User: I'd like to learn what makes an antibody Fv better against one target. What are we starting from?

Expert: The target is a cyclophilin TM1367-like domain-containing protein from Fonsibacter, possibly one domain of it. Residues are numbered sequentially along each chain shown, not by an antibody scheme.

Target sequence: MLLKFDNFEIKLNLDKSETALKLAKLSSFKAQINTWGEEIYFETTNLGIKPDKNARDIVTFGEVAYWCEGHSIAIGFGKTPVSIDNEIRLVSKVNVFATFFTSAKILNNLKKLDNNHRVNVIM

Starting design: VH: QVQLVQSGAEVKKPGSSVKVSCKASGYNLSLLRTHWVRQAPGQGLEWIGYIYPYKGKIEYNQNFKDKATITADESTNTAYMELSSLRSEDTAFYFCARETPHRFYWGQGTTVTVSS VL: DIQLTQSPSSLSASVGDRVTMSCKSSQSLNYDGGSSRYLAWYQQKPGKAPKLLIYWASNLESGVPSRFSGSGSGTDFTLTISSLQPEDIATYYCHQSISGVTFGGGTKLEIK

Predicted starting complex, target first:
């Protein structure tokens, strides 16, 4: 799964979770970016994915998560409105299903995204 | 506990200005959009604008661009809305609201009354 | 800009009735054919701030009674109260945030 933005891209390494397996079956699609502090998220089609046993609201930079309530892929890369100290805290518990190789360039490009940007999700 | 607490009621004369505050607790106001909405007596809700300090963005409803000034003080975790050149039709309830992925959560409201 | 038209403007019903009200958008609220994530319903009682009932067109906010439900997509949305209670007397607003922020004109609900 490749996330293609206007000026950069992120290659996802999907794990073997049920969440990852279901998402791997999607066709390629485009979505609007949403932001909430240093987090982006964007909607997928509703696949009926539920929170798994390892769902958590704190993530690390380099993890990609699925927010089941919102049918959305999410990447936290820094502080959100509800973060304590330097934690990356999302609005609710999420299923981490993938990782990617981090860099300062990727971090800086993620910080530039806002709601008028789009992602092209390529399978 | 997440809260938005607004400043108290204001009674003002026409031609003056008013500054309403909206103090956030339990979250970082700099990292989300804070909206201002007014409601004239017996009327519906009217969006004024928002501030998003992290993105350096302020957006106004075009009807309010010459009336309202929205600011924030990140050190006190407080948003402000100032209304200038007050007129009697500016008499309303004024609400601040925080934007989340679930949508708006509102402050308690501030009454602004403009009378001679 | 996106206009939201609510109907009816006022509604009178008896306790126990099923109540429905409509919100119509001048433009689709489905971004690129996605869900209606940007449509919400608020309840407002006199002198109080609006209270979130339904987000993303159909999701019930925590602590809101299950008699409330939302449905619809694209341009046509409905709020339903399955069995009206006395405490449901209020004005109900729909809200969009896909392009700017717009509220509907409201539906005032009263008990007969």
């Amino acid at each position: 799964m490749l996330l293609k933005f206007d000026n950069f891209e992120i290659k996802l390494n999907l794990d073997k979770s049920e969440t990852a397996l279901k998402l791997a079956k999607l066709s390629s699609f485009k979505a609007q970016i949403n932001t909430w502090g240093e987090e982006i998220y964007f909607e997928t089609t509703n696949l009926g994915i539920k929170p798994d046993k390892n769902a958590r609201d704190i993530v690390t930079f380099g993890e990609v998560a699925y927010w089941c309530e919102g049918h959305s892929i999410a990447i936290g890369f820094g502080k959100t409105p509800v973060s304590i100290d330097n934690e990356i805290r999302l609005v609710s518990k999420v299923n981490v299903f993938a990782t990617f190789f981090t860099s300062a360039k990727i971090l800086n490009n993620l910080k530039k995204l806002d709601n008028n940007h789009r992602v092209n999700v390529i399978m | 506990q997440v809260q938005l607490v607004q400043s108290g009621a204001e009674v003002k004369k026409p031609g003056s200005s008013v500054k309403v505050s909206c103090k956030a607790s339990g979250y970082n106001l700099s990292l989300l959009r804070t909206h201002w909405v007014r409601q004239a007596p017996g009327q519906g809700l009217e969006w004024i604008g928002y501030i998003y300090p992290y993105k350096g963005k302020i957006e106004y409803n075009q009807n309010f661009k010459d009336k309202a000034t929205i600011t924030a003080d990140e050190s006190t975790n407080t948003a402000y809305m100032e209304l200038s050149s007050l007129r009697s039709e500016d008499t309303a309830f004024y609400f601040c609201a925080r934007e989340t992925p679930h949508r708006f959560y509102w402050g308690q409201g501030t009454t602004v009354t403009v009378s001679s | 800009d996106i206009q939201l038209t609510q109907s009816p403007s006022s509604l009178s019903a008896s306790v126990g009735d099923r109540v429905t009200m409509s919100c119509k958008s001048s433009q689709s609220l489905n971004y690129d054919g996605g869900s209606s994530r940007y449509l919400a319903w608020y309840q407002q009682k006199p002198g109080k701030a609006p209270k979130l009932l339904i987000y993303w067109a159909s999701n019930l906010e925590s602590g809101v009674p299950s008699r409330f439900s939302g449905s619809g997509s694209g341009t046509d949305f409905t709020l339903t109260i399955s069995s009206l209670q006395p405490e449901d007397i209020a004005t109900y607003y729909c809200h969009q945030s896909i392009s700017g922020v717009t509220f509907g004109g409201g539906t005032k609900l009263e008990i007969k």

Structures and rankings here all come from computation; no experiment has tested any of them.

In the starting model, CDR-H1 lies along target Pro81 and its neighbors, with HC Leu31 also pairing backbone to backbone with target Gly37. CDR-H2 reaches target Thr35 to Glu38 and the backbone of Lys111 and Leu113. CDR-H3 fills the middle, with HC Pro101 against Trp36, Tyr41, Trp67 and Val91 of the target. CDR-L1 covers target Ala31 and Gln32, and pairs its charges with Glu43 and Arg118. I call the best design so far the reference, and each variant is compared with it.

User: Take CDR-H2 first. HC Tyr54 lies against target Gly37 and Glu38 and hydrogen-bonds to Glu38. What does HC Tyr54Arg do?

Expert: It ranks far worse, so the reference stays. Despite a charge opposite to Glu38, Arg54 makes no steady contact with the target. Nearby, HC Tyr52 loses its hydrogen bonds to Thr35 and the Gly37 backbone. Arginine probably can't replace the flat aromatic surface that tyrosine lays on this strand.

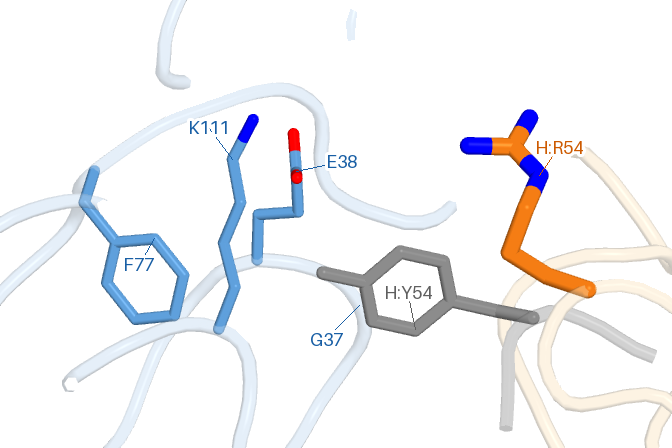
HC Tyr54Arg near target Gly37, Glu38, Phe77 and Lys111, with the old side chain gray, the new one orange and target residues blue. In every panel, a dashed line is a polar contact in that particular model; the text goes by what most predictions agree on, which may be fewer bonds.

User: Next door, HC Lys55 hydrogen-bonds to the backbone of target Lys111 and Leu113. What about HC Lys55Trp?

Expert: The calculation strongly disfavors this mutation, and the reference is unchanged. The model finds no reliable placement for the variant, so new contacts can't be read. A likely factor is that tryptophan is bulky and lacks lysine's charged amine, which suits exposed backbone oxygens.

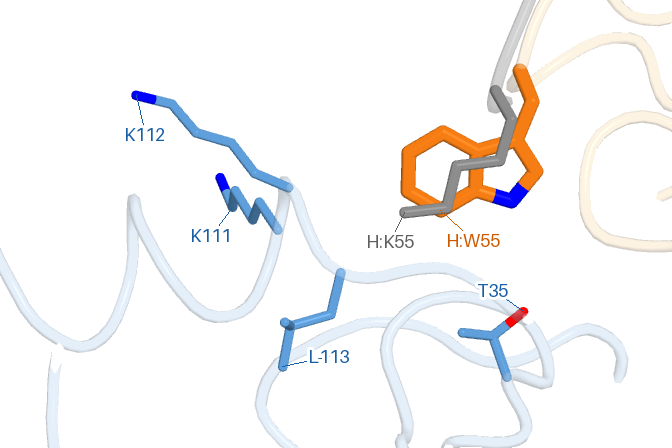
HC Lys55Trp near target Thr35, Lys111, Lys112 and Leu113.

User: In CDR-H1, HC Leu31 pairs through its backbone with target Gly37, and its side chain rests on Gly37, Lys79, Thr80 and Pro81. How does HC Leu31Asn fare?

Expert: Far worse than the reference, which carries on as it was. Again the model offers no dependable pose. Asparagine is smaller and polar, so it probably gives up the greasy contact that leucine makes with this loop.

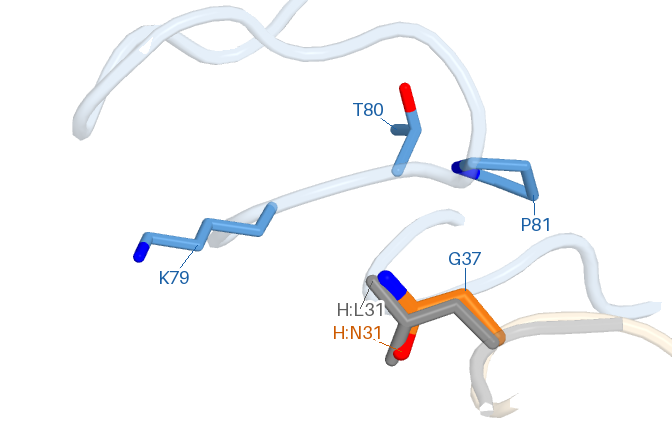
HC Leu31Asn near target Gly37, Lys79, Thr80 and Pro81.

User: On the light chain, LC Arg37 in CDR-L1 forms a salt bridge with target Glu43 and hydrogen-bonds to Ser72 and the Gly70 backbone. What happens with LC Arg37Ser?

Expert: This variant ranks worse, and the reference is kept. Ser37 has no steady contact with the target. LC Ser36 and LC Tyr38 now hydrogen-bond to Glu43, but contacts from HC Tyr52 and HC Tyr54 are lost across the interface. Serine is short and uncharged, so the likeliest cost is the salt bridge, which the new hydrogen bonds don't seem to repay.

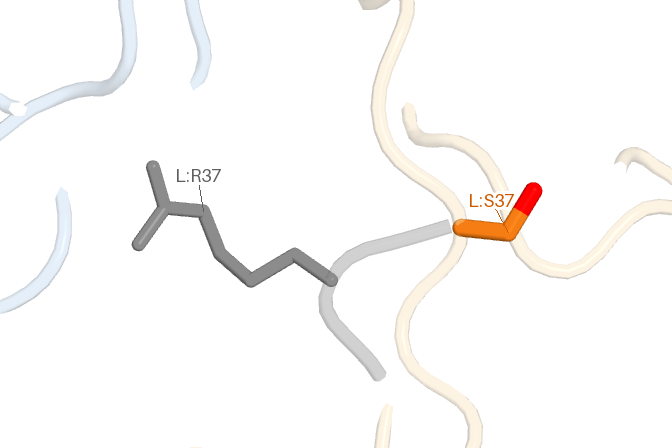
LC Arg37Ser, with the old binder laid onto the new pose; no target residue is close enough to be drawn.

User: Back in CDR-H1, HC Arg33 sits at the edge, only grazing target Thr35 and Asn115. Does HC Arg33Lys matter?

Expert: Hardly: the two designs rank about level, and the reference isn't replaced. Lys33 gains a hydrogen bond to Asn115, and HC Lys55 now touches Thr35. Both residues are long and positively charged, which may be why the swap is nearly neutral.

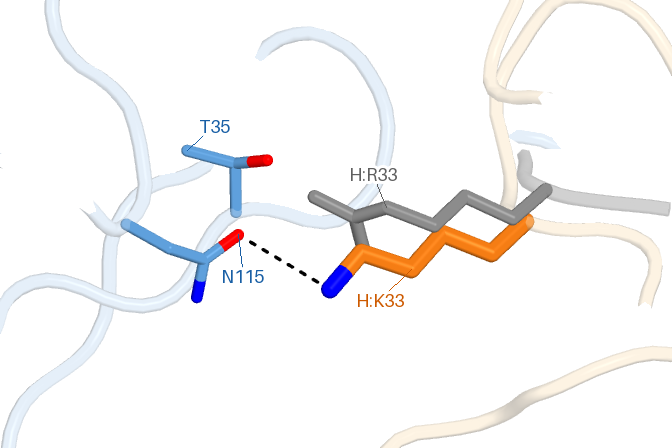
HC Arg33Lys near target Thr35 and Asn115.

User: In CDR-H3, HC His102 lies on target Trp67 and hydrogen-bonds to Glu69. What about HC His102Tyr?

Expert: The calculation favors it, and this variant becomes the reference. Tyr102 covers Trp67, Glu69 and Val91, and hydrogen-bonds to Trp67, Glu69 and Ser92. The likely reason is a larger aromatic ring that still carries a polar group, which suits a patch mixing aromatic and polar residues. One hydrogen bond, from LC Tyr38 to Gln32, disappears.

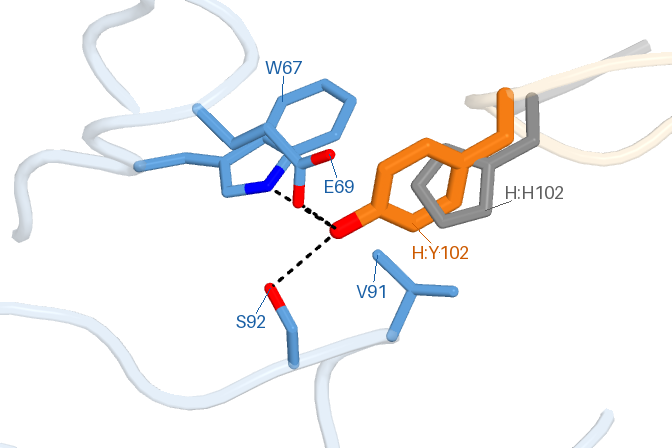
HC His102Tyr near target Trp67, Glu69, Val91 and Ser92.

User: With Tyr102 in place, HC Leu32 in CDR-H1 still rests on target Pro81. Would HC Leu32Trp cover more of it?

Expert: Not in the model, where it ranks far worse; the reference with Tyr102 stands. No trustworthy pose emerges, so there are no contacts to explain the drop. Tryptophan's bulk may simply not fit here.

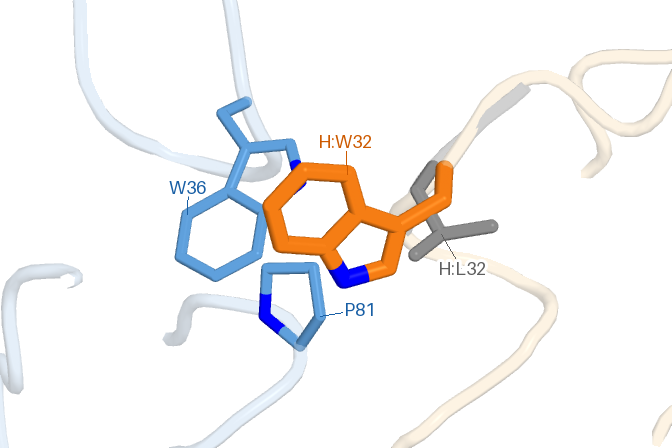
HC Leu32Trp laid onto the earlier design's pose, near target Trp36 and Pro81.

User: HC Tyr27, at the start of CDR-H1, makes only a marginal contact with target Pro81. What does HC Tyr27Ile do?

Expert: It ranks better and is carried forward, so the reference now has both Ile27 and Tyr102. Ile27 sits firmly against Pro81 and Val82. A compact, greasy side chain probably matches these two nonpolar residues better than tyrosine with its polar hydroxyl.

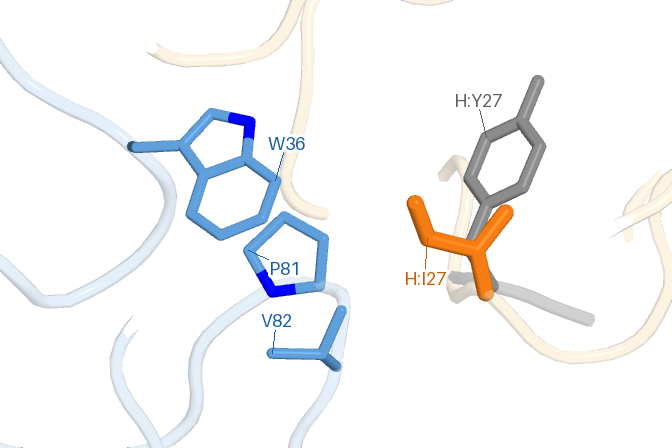
HC Tyr27Ile near target Trp36, Pro81 and Val82.

User: LC Tyr31, in CDR-L1, lies on target Gln32 in this reference. How much is lost with LC Tyr31Gly?

Expert: Very little: the variant ranks about the same, and the reference remains. Gly31 has no side chain to offer and just grazes Glu43. Meanwhile HC Tyr102 shifts, gaining Tyr41 and Ser72 but losing Glu69 and Val91. The contact with Gln32 seems to add little to the predicted binding.

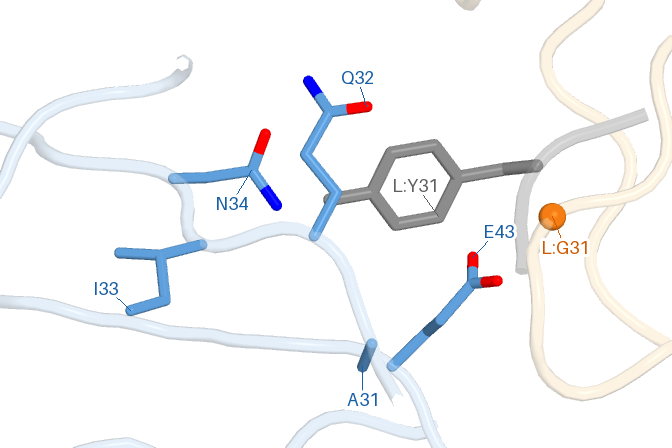
LC Tyr31Gly near target Ala31, Gln32, Ile33, Asn34 and Glu43.

User: HC Pro101, in CDR-H3, touches target Trp36, Tyr41, Trp67 and Val91. Leucine is nonpolar too, so what about HC Pro101Leu?

Expert: The calculation strongly disfavors it, and the reference holds. Leu101 keeps Tyr41 and Trp67 but loses Trp36 and Val91. The backbone hydrogen bond from HC Glu99 to Trp36 goes as well, as do HC Tyr102's contacts with Trp67 and its hydrogen bond to Glu69. Proline's rigid ring may help hold the loop in shape, something flexible leucine can't do.

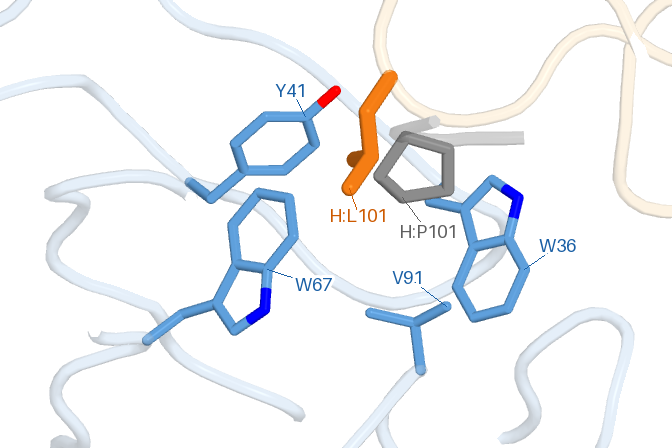
HC Pro101Leu near target Trp36, Tyr41, Trp67 and Val91.

User: Let's revisit HC Leu32, which rests on target Pro81, with a smaller residue. How does HC Leu32Val rank?

Expert: Far worse, so the reference keeps Leu32. Yet Val32 still touches Pro81, and the only listed loss is HC Ile27's contact with Val82. That seems too small to explain so large a drop. Both the larger tryptophan and the smaller valine fail in the predictions, which hints at a tight demand on size and shape.

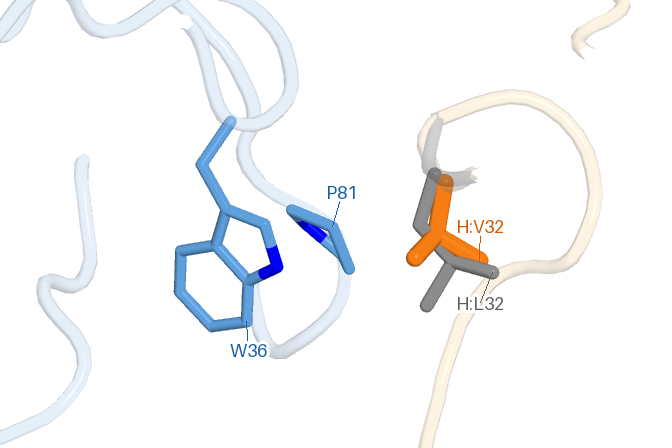
HC Leu32Val near target Trp36 and Pro81.

User: Back at LC Tyr31, still against target Gln32, what does a long charged residue do, as in LC Tyr31Arg?

Expert: It makes no clear difference in rank, and the reference is unchanged. Arg31 keeps the contact with Gln32 and adds a hydrogen bond to Asn34. That extra bond doesn't show up as a gain, perhaps because this spot is at the margin of the interface.

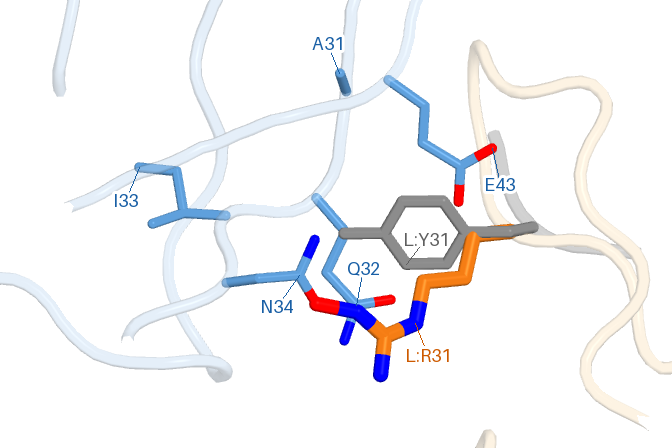
LC Tyr31Arg near target Ala31, Gln32, Ile33, Asn34 and Glu43.

User: In CDR-L2, LC Trp56 lies on target Trp67 and Gly70. What if it is cut down, as in LC Trp56Thr?

Expert: This variant ranks better and becomes the reference, alongside Ile27 and Tyr102. Thr56 itself has only a slight contact with Glu69. The change shows in HC Tyr102, which now covers Tyr41 and Gly70 and hydrogen-bonds to Ser72, while giving up Glu69 and Val91. A plausible reading is that the smaller threonine leaves HC Tyr102 more room on the shared patch.

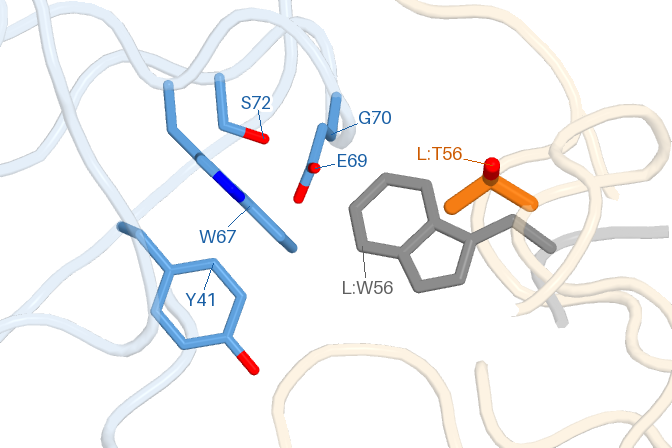
LC Trp56Thr near target Tyr41, Trp67, Glu69, Gly70 and Ser72.

User: HC Asn28, in CDR-H1, pairs backbone to backbone with target Pro81 and also lies against it. Does a greasy side chain help, as in HC Asn28Leu?

Expert: It ranks about the same, so the reference stays put. Leu28 keeps both the backbone pairing and the contact with Pro81. Since the backbone bond doesn't depend on the side chain, the mutation probably leaves the main interaction intact.

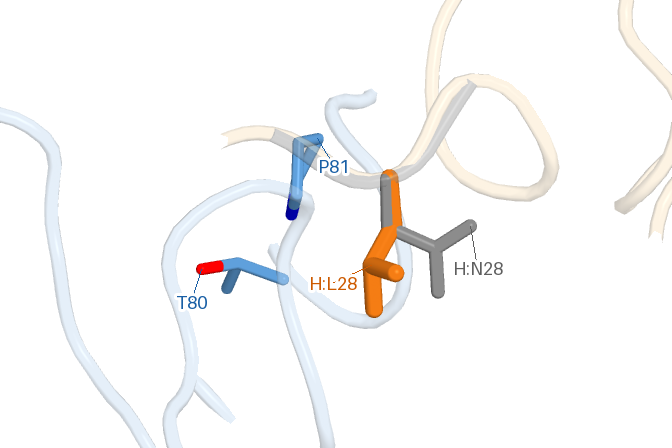
HC Asn28Leu near target Thr80 and Pro81.

User: HC Arg33 now hydrogen-bonds to target Asn115. What about an aromatic there, HC Arg33Phe?

Expert: It ranks worse, and the reference keeps Arg33. Phe33 only brushes Asn115, and HC Tyr52 loses its hydrogen bond to the Gly37 backbone. Phenylalanine can't hydrogen-bond through its side chain, so it is probably a poor partner for polar Asn115.

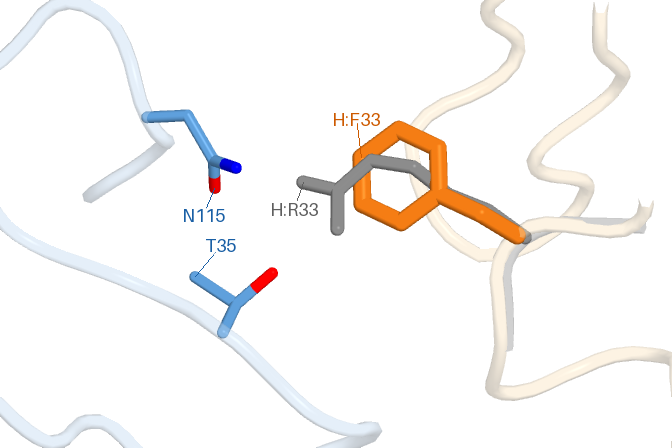
HC Arg33Phe near target Thr35 and Asn115.

User: In the current reference, LC Tyr31 touches target Ala31, Gln32 and Arg118, and hydrogen-bonds to Arg118. Does LC Tyr31Gly behave differently in this setting?

Expert: No, it again ranks about level, and the reference is retained. Gly31 hydrogen-bonds to Glu43 through its backbone, and LC Asp32 now touches Ala31. Those contacts may offset part of what tyrosine gave.

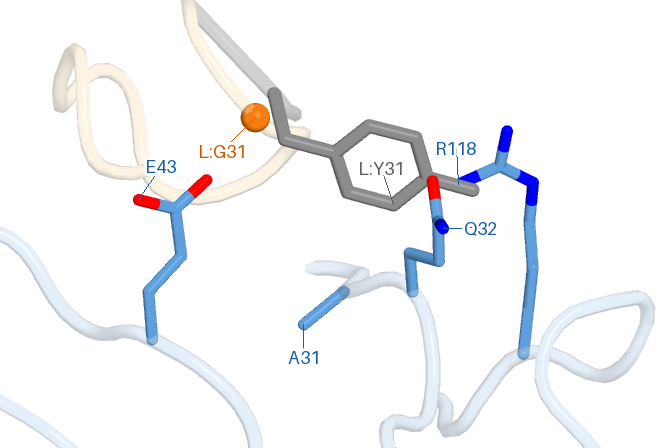
LC Tyr31Gly near target Ala31, Gln32, Glu43 and Arg118.

User: So which design comes out on top?

Expert: The one with HC His102Tyr, HC Tyr27Ile and LC Trp56Thr. It ranks far better than the starting design, and its interface is modelled with confidence.

Final design: VH: QVQLVQSGAEVKKPGSSVKVSCKASGINLSLLRTHWVRQAPGQGLEWIGYIYPYKGKIEYNQNFKDKATITADESTNTAYMELSSLRSEDTAFYFCARETPYRFYWGQGTTVTVSS VL: DIQLTQSPSSLSASVGDRVTMSCKSSQSLNYDGGSSRYLAWYQQKPGKAPKLLIYTASNLESGVPSRFSGSGSGTDFTLTISSLQPEDIATYYCHQSISGVTFGGGTKLEIK

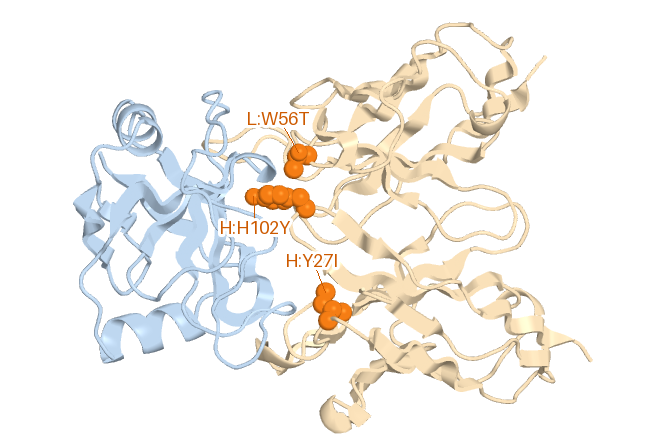
The whole final complex, with the target pale blue, the binder pale orange, and the side chains that differ from the start shown as orange spheres.

User: What does this target want from a binder, then?

Expert: The predictions favor a nonpolar CDR-H1 along the Pro81 loop. Isoleucine at HC 27 suits Pro81 and Val82. Leucine is preferred at HC 31 over asparagine, and at HC 32 over both tryptophan and valine, though the contacts don't fully explain why. HC 28 works mainly through its backbone and accepts asparagine or leucine. At HC 33, a long positive residue near Asn115 is favored over phenylalanine.

In CDR-H2, keep tyrosine at HC 54 against Gly37 and Glu38, and lysine at HC 55 for the backbone of Lys111 and Leu113. Arginine at the first and tryptophan at the second are both strongly disfavored.

The center belongs to CDR-H3. Proline at HC 101 meets Trp36, Tyr41, Trp67 and Val91, and leucine is a poor substitute. Tyrosine at HC 102 is preferred over histidine, since it combines an aromatic face with hydrogen bonding.

On the light chain, arginine at LC 37 answers the negative charge of Glu43, and serine there ranks worse. Threonine at LC 56 is favored over tryptophan, possibly because it makes room for HC Tyr102. LC 31 is forgiving: tyrosine, glycine and arginine rank about alike, so it is a poor place to look for large gains.

More broadly, the predictions warn against judging a mutation by its own contacts alone. LC Thr56 touches little yet ranks better, while HC Val32 keeps its main contact and ranks far worse.